Target, the UPF0102 protein FRAAL5785 from Actinomycetes (possibly one domain of it): MAMRAKDALGRFGEEVASRHLAAGGAAILDRNWRCREGELDLVLRDGADLVFCEVKTRSGTRFGSAAEAVVGRKAARIRRLAARWLAEHPHAPSSVRFDVVLVSRPPVGPVRVEHLRGAF

Starting design, an 89-residue minibinder: SEEYDRLAQKFYDIMVRLHERFDEKGGEKDPELTRLMSRLFDLFREIVRILAELSDNDDDDDEDTLEELQDLVDEFNDTAEEIERKLNQ

Folding the sequences together gives this model.
């Protein structure tokens, strides 16, 4: 499917995030994996860890809101989707981890990537 | 409409390519190149916002919106060309 204009900014953030993670040594296993119940942004292997990573893209940084993790029912949904991904992809990870990557443009300077390991 | 989505794809592709080259060349060490990339991202964001509005609503083709889009696209193209020239030095 062709990219929709409404998705362009998020897709750019995901591309930037995936390149950042790969440059740091992670192996990207899946992007935008979908099933009937929702989607996972990135699935990656970081050493012995299997990591499910949510990517958030922002213009600028707001105090207090920039550190917002995936919480509550969204976190539960992502964990359930991760279990489904694992059922469909045989793996034997030492651990499973849930991360957030923030892709932002600060008022001054280049696009910035912040990787919040174990954020939820 | 599909034409606005295809146009958004073109700007997306340019953004990804130039961001990659900027990172590979350590562009953050060049203040002018950093300023240009920051401006390009702001233009990209605004362009795709307008394209999304146009794509999702058949009645959004007013002249002021299209003129604003054209102005943003012109500046995006000028900014991208300047970035490419600096990256090719």
């Amino acid at each position: 499917m062709a990219m929709r204009a409404k998705d362009a900014l998020g897709r750019f953030g995901e591309e930037v995030a995936s390149r950042h993670l790969a440059a740091g040594g992670a192996a990207i296993l899946d992007r935008n994996w979908r099933c009937r119940e929702g989607e996972l942004d990135l699935v990656l292997r970081d050493g012995a860890d299997l990591v499910f990573c949510e990517v958030k893209t922002r213009s600028g940084t707001r105090f207090g809101s920039a550190a917002e993790a995936v919480v509550g029912r969204k976190a539960a949904r992502i964990r359930r989707l991760a279990a489904r991904w694992l059922a469909e992809h045989p793996h034997a990870p030492s651990s499973v981890r849930f991360d957030v990557v923030l892709v932002s443009r600060p008022p001054v300077g280049p696009v910035r990537v912040e990787h919040l390991r174990g954020a939820f | 409409s599909e034409e606005y989505d295809r146009l958004a794809q073109k700007f997306y592709d340019i953004m990804v390519r130039l961001h990659e080259r900027f990172d590979e060349k350590g562009g953050e060490k060049d203040p002018e190149l950093t300023r240009l990339m920051s401006r390009l991202f702001d233009l990209f964001r605004e362009i795709v916002r307008i394209l999304a509005e146009l794509s999702d609503n058949d009645d959004d083709d007013d002249e002021d919106t299209l003129e604003e889009l054209q102005d943003l696209v012109d500046e995006f193209n000028d900014t991208a060309e300047e970035i490419e020239r600096k990256l090719n030095q």

The site centered on a target helix presenting Ala5, Ala8, Leu9, Phe12 and Val16, bordered by Met3, Arg4, Arg19 and loops bearing Ser59, Arg105 and Pro110. Two binder helices lay against it. All structures and effects on binding were computed from a model's assessment of the interface, and none was measured. Each design was made from, and compared with, the best one so far, called the template.

## Design 1

A8L/V16Y/H19W/E20W was predicted to weaken binding greatly, and the binder could not be placed reliably. All four substitutions added bulk to its first helix, and one removed the Glu20 salt bridge to target Arg19. Crowding against target Ala5 and Phe12 was a plausible cause.

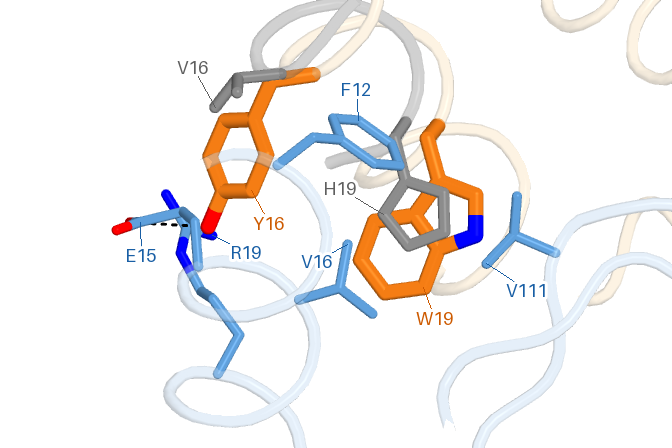
V16Y and H19W near target Phe12, Glu15 and Val16, with old side chains gray, new ones orange and target residues blue. These views use one predicted model apiece and draw its polar contacts as dashes; only those that persist from model to model count as bonds in the text.

## Design 2

With D5V/A8F/M15N/D42E, predicted affinity fell sharply, leaving no dependable structure. In the template, binder Asp5 hydrogen-bonded to the backbone of target Ala5, which a valine side chain cannot do. Asparagine also offered target Phe12 less nonpolar surface than binder Met15 had.

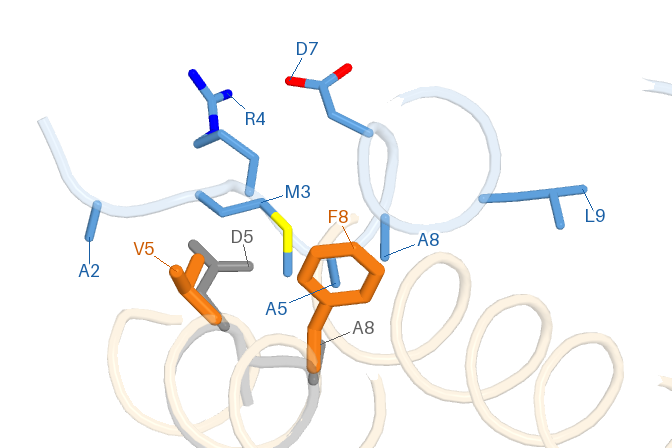
D5V and A8F laid onto the template's pose, near target Met3, Arg4 and Ala5.

## Design 3

D5F/A8Y/T34S/S38N had a strongly negative predicted effect. The binding geometry was unresolved, and two regions had changed: binder positions 5 and 8 beside target Ala5, and positions 34 and 38 beside target Gly109. The two new rings may have been too large for the first region.

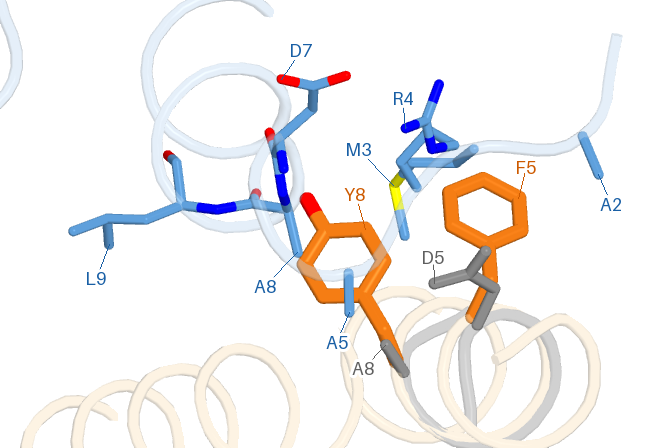
D5F and A8Y superimposed on the template's pose, with target Arg4, Ala5 and Ala8.

## Design 4

Predicted affinity was far lower for A8M/Q9F/F41I/D56W, which had no trustworthy placement. The ring of binder Phe41 had spanned target Leu9, Phe12 and Arg105, a reach isoleucine may lack. Every design so far had also enlarged binder Ala8, hinting at limited room beside target Ala5, though that change was never isolated.

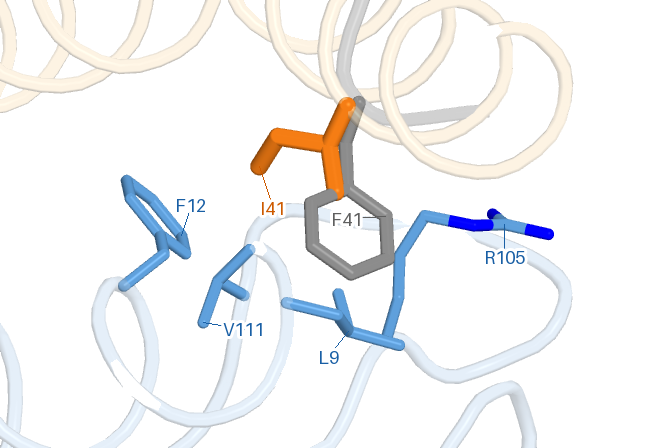
F41I overlaid on the template's pose, among target Leu9, Phe12, Arg105 and Val111.

## Design 5

D5S/E20D/F44L/V48W was predicted to destabilize the complex severely. Its contacts could not be read with confidence. Binder Phe44 and Val48 had both rested against target Ala8, so shrinking one while greatly enlarging the other may have spoiled the fit between the helices.

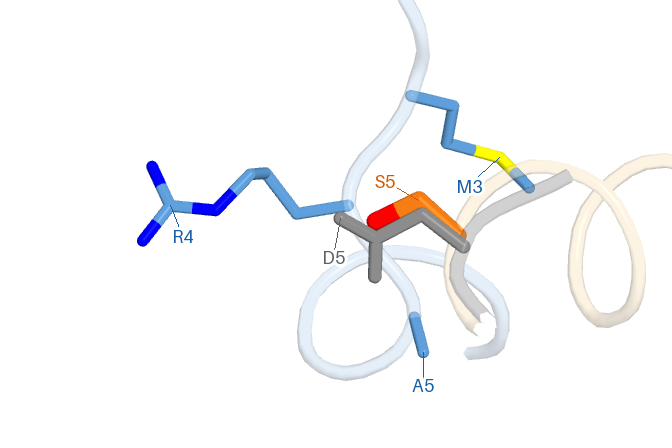
D5S laid onto the template's pose, beside target Met3, Arg4 and Ala5.

## Design 6

For M15Q/V16T/H19R/A52Q, predicted affinity fell steeply and the binder's position became uncertain. Binder Met15, Val16 and His19 had all surrounded target Phe12, and their more polar replacements probably buried that ring less well. Glutamine may also have crowded target Ala5 and Lys6, where binder Ala52 had fitted.

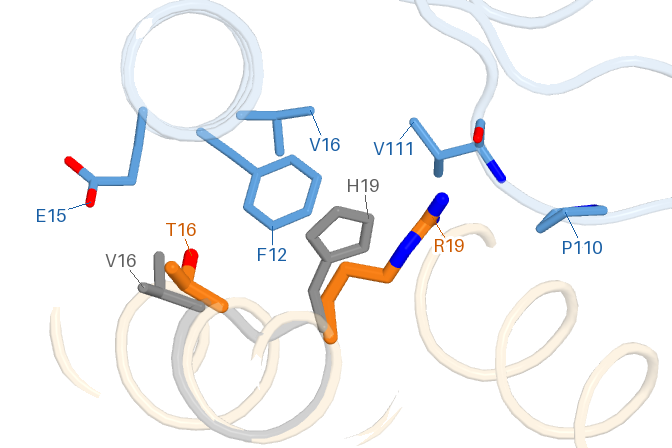
H19R and V16T overlaid on the template's pose, near target Phe12, Glu15 and Val16.

## Design 7

M15T/F44Y was predicted to weaken binding substantially, with no reliable arrangement of the chains. Both original binder residues had contacted target Phe12. Threonine is shorter than methionine and less favorable in a helix, while tyrosine brought a hydroxyl to a nonpolar patch. Either could have been responsible.

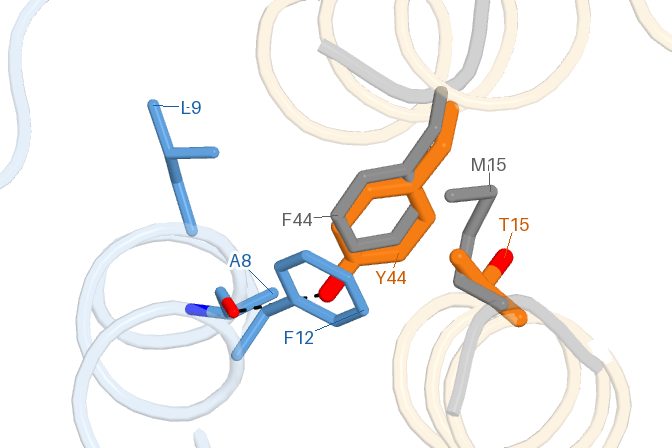
F44Y and M15T with target Ala8, Leu9 and Phe12.

## Design 8

The predicted effect of E20D/F41V/D42N/R45L was strongly negative, so the starting design remained the template. Only the old contacts offered clues, as no credible complex emerged. The binder had lost the Phe41 ring, the Asp42 charge that paired with target Arg105, and the arginine that hydrogen-bonded to target Ser59.

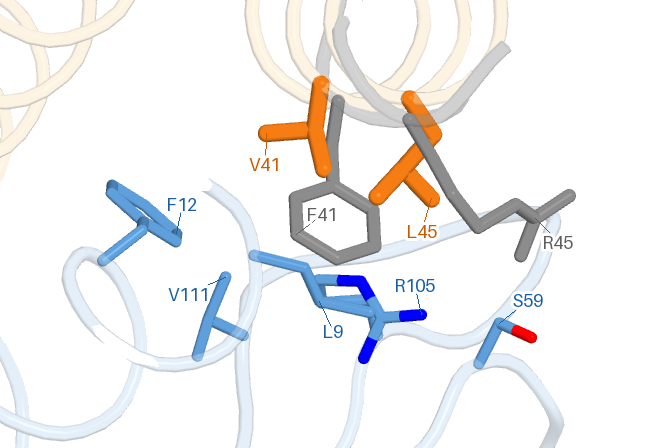
F41V and R45L near target Leu9, Phe12, Ser59 and Arg105.

## Design 9

Q9V/E20F was predicted to strengthen binding and became the template. Binder Val9 kept glutamine's contact with target Met3. Binder Phe20 gave up the salt bridge to target Arg19 but lay against target Glu15, Val16 and Arg19, suggesting that covering their hydrocarbon portions was worth more than an exposed ion pair. Binder Asp56 also gained a salt bridge to target Arg4. Neither substitution could be credited alone.

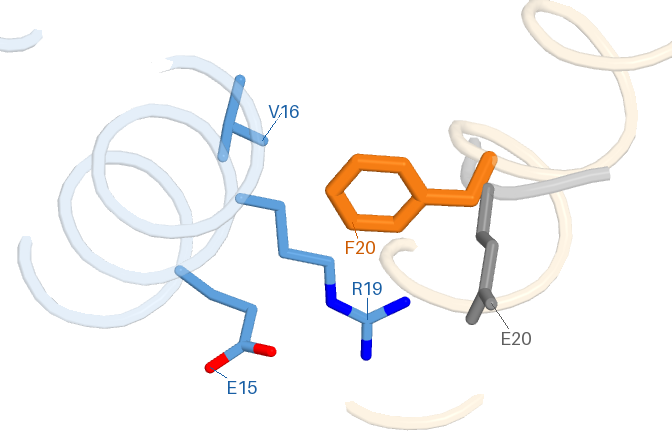
E20F with target Glu15, Val16 and Arg19.

## Design 10

D23E/L51A left predicted affinity essentially unchanged and was not carried forward. Binder position 23 made no lasting target contact with either acid, and position 51 only grazed target Ala5 before and after, consistent with both being peripheral.

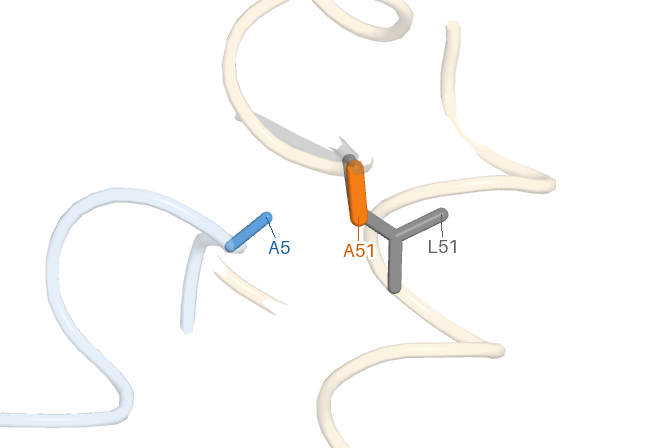
L51A beside target Ala5.

## Design 11

The predicted effect of D5S/F44W was about neutral, and the template was kept. Binder Trp44 covered target Ala8, Leu9 and Phe12 as phenylalanine had. Binder Ser5 lost aspartate's salt bridge to target Arg4 and its hydrogen bond to the target Ala5 backbone. Elsewhere, binder Tyr12 gained a hydrogen bond to the target Arg11 backbone while some packing was lost, so opposing effects may have cancelled.

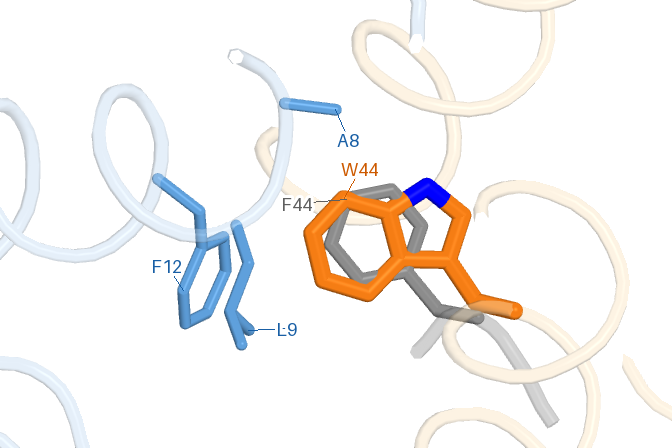
F44W with target Ala8, Leu9 and Phe12.

## Design 12

Predicted affinity was lower with F20L/F22Y/F44Y/S55I. Binder Leu20 still reached target Arg19 but no longer Glu15 or Val16, and the salt bridge from binder Asp56 to target Arg4 disappeared. These losses seemed the likeliest causes, since binder Tyr22 stayed against target Pro110 and Ile55 only brushed the target.

Binder Tyr44 kept phenylalanine's contacts and hydrogen-bonded to the target Ala8 backbone. That shifted suspicion in design 7 toward M15T, although the templates differed.

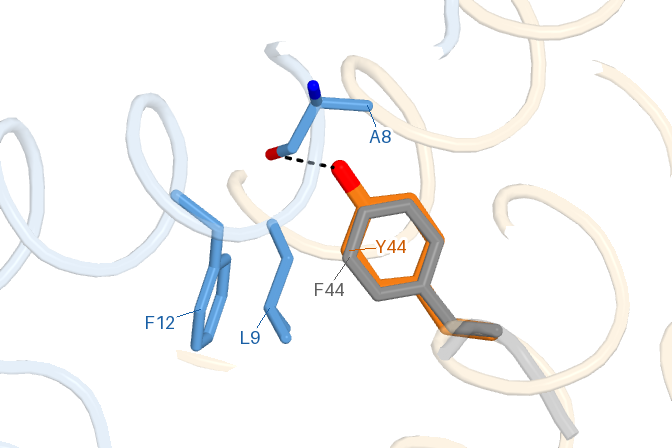
F44Y beside target Ala8, Leu9 and Phe12.

## Design 13

D5E/T34R/F41Y/F44M was predicted to destabilize the complex greatly, and no convincing binding mode was found. Both binder phenylalanines over target Leu9 and Phe12 had changed, one gaining a hydroxyl that might be costly to bury and the other losing its ring. Binder Arg34 may also have been too large beside target Gly109.

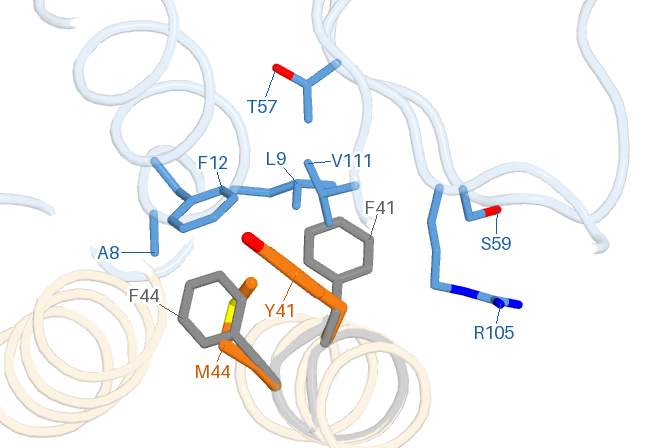
F41Y and F44M superimposed on the template's pose, near target Leu9, Phe12 and Arg105.

## Design 14

Predicted affinity fell sharply with F44R/R45Q. The binder could not be positioned confidently, but its Arg44 would have faced the nonpolar patch of target Ala8, Leu9 and Phe12, probably a poor place for a charge. Replacing binder Arg45, which had contacted target Leu9 and Ser59, had an unknown share in the result.

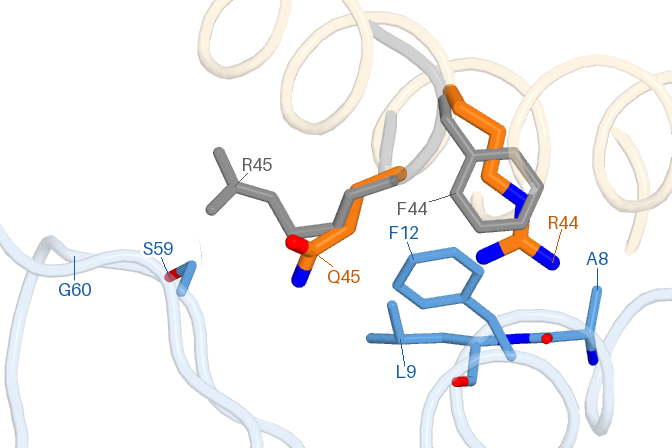
F44R and R45Q laid onto the template's pose, with target Ala8, Leu9, Phe12 and Ser59.

## Design 15

D5R/E28S/F44L/L51A gave far lower predicted affinity and an uncertain structure. Binder Arg5 reversed a charge that had paired with target Arg4, and Leu44 removed an aromatic ring from the central patch. These seemed likelier causes than the changes at binder Glu28 and Leu51, which had only skimmed the target.

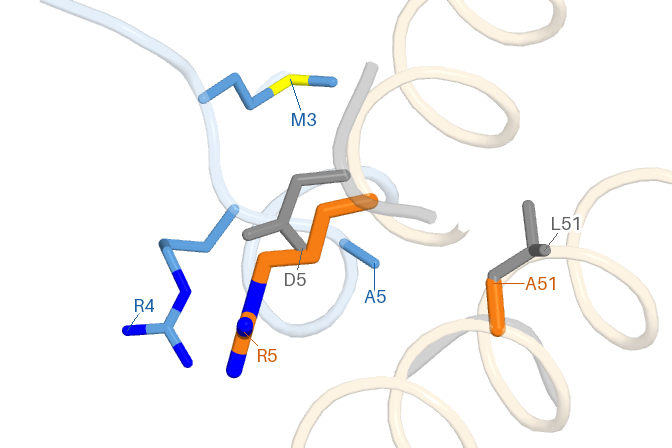
D5R and L51A overlaid on the template's pose, near target Met3, Arg4 and Ala5.

## Design 16

With E2D/S38A/R45A/D56E, predicted affinity rose, and this design became the template. The contacts did not explain the gain. Binder Ala38 stayed against target Arg105 but lost serine's hydrogen bond to the target Gly109 backbone. Binder Ala45 scarcely reached target Leu9 and Ser59, Glu56 lacked the salt bridge to target Arg4, and position 2 still had no steady contact. Alanine's preference for helices, or less positive charge near this arginine-rich site, may have contributed.

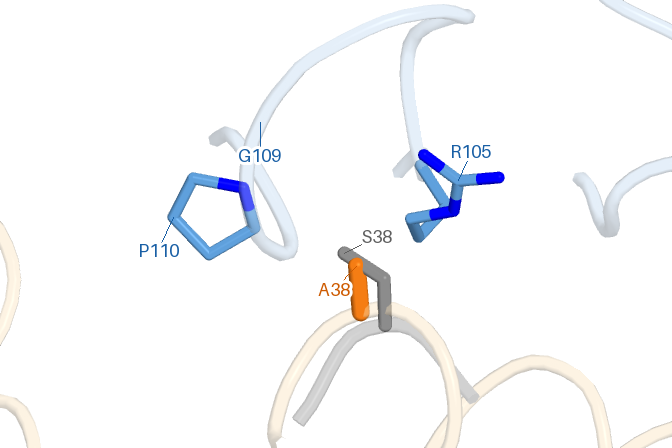
S38A near target Arg105, Gly109 and Pro110.

## Design 17

V9Q/F11K/A45E/S55A was predicted to weaken binding. Binder Gln9 still met target Met3 and Glu45 made fuller contact with target Leu9, but binder Phe41 lost its contact with target Ser59. Binder positions 11 and 55 had no steady target contact either way, so any effect there was probably indirect. The cause remained unclear.

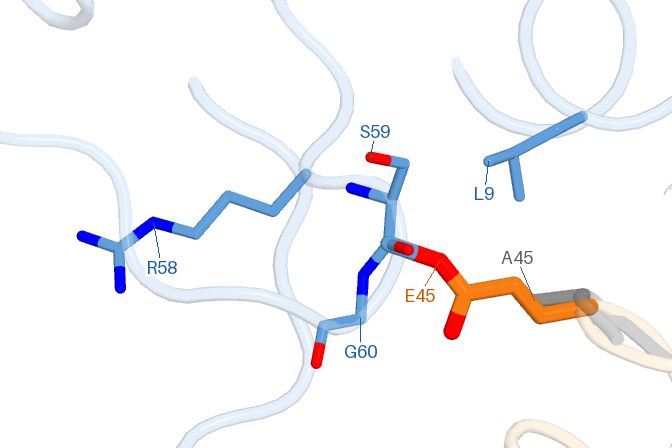
A45E with target Leu9, Arg58, Ser59 and Gly60.

## Overall result

Design 16 was the best overall, carrying E2D/Q9V/E20F/S38A/R45A/D56E, with far higher predicted affinity than the starting design and a confidently modelled interface.

Final sequence: SDEYDRLAVKFYDIMVRLHFRFDEKGGEKDPELTRLMARLFDLFAEIVRILAELSENDDDDDEDTLEELQDLVDEFNDTAEEIERKLNQ

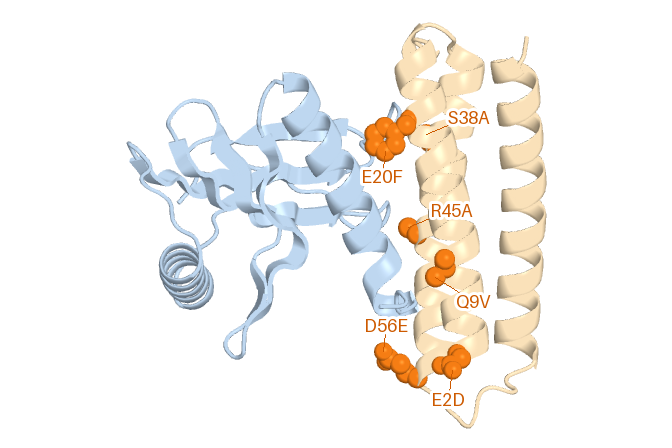
The whole final complex, with the target pale blue, the binder pale orange and side chains that differ from the start as orange spheres.

The predictions favored a nonpolar, largely aromatic binder face around target Leu9 and Phe12, carried by binder Tyr12, Met15, Val16, His19, Phe41 and Phe44. They also favored designs with phenylalanine at binder position 20, extending that face over target Glu15, Val16 and Arg19. Position 44 accommodated tryptophan, whereas every design without an aromatic ring there had much lower predicted affinity.

Around this core, the best binder had valine at position 9 and small side chains at 8, 38, 45, 48 and 52. Its Asp42 paired with target Arg105, and its Asp5 hydrogen-bonded to the target Ala5 backbone, although that bond appeared dispensable in one design.

The predictions argued against enlarging binder Ala8, making Met15 polar, replacing Phe41, or putting a positive charge at position 5 or 44. Because substitutions always came in groups, these preferences remained inferences. Overall, the predictions favored covering the target's nonpolar helix face over preserving every peripheral salt bridge or hydrogen bond.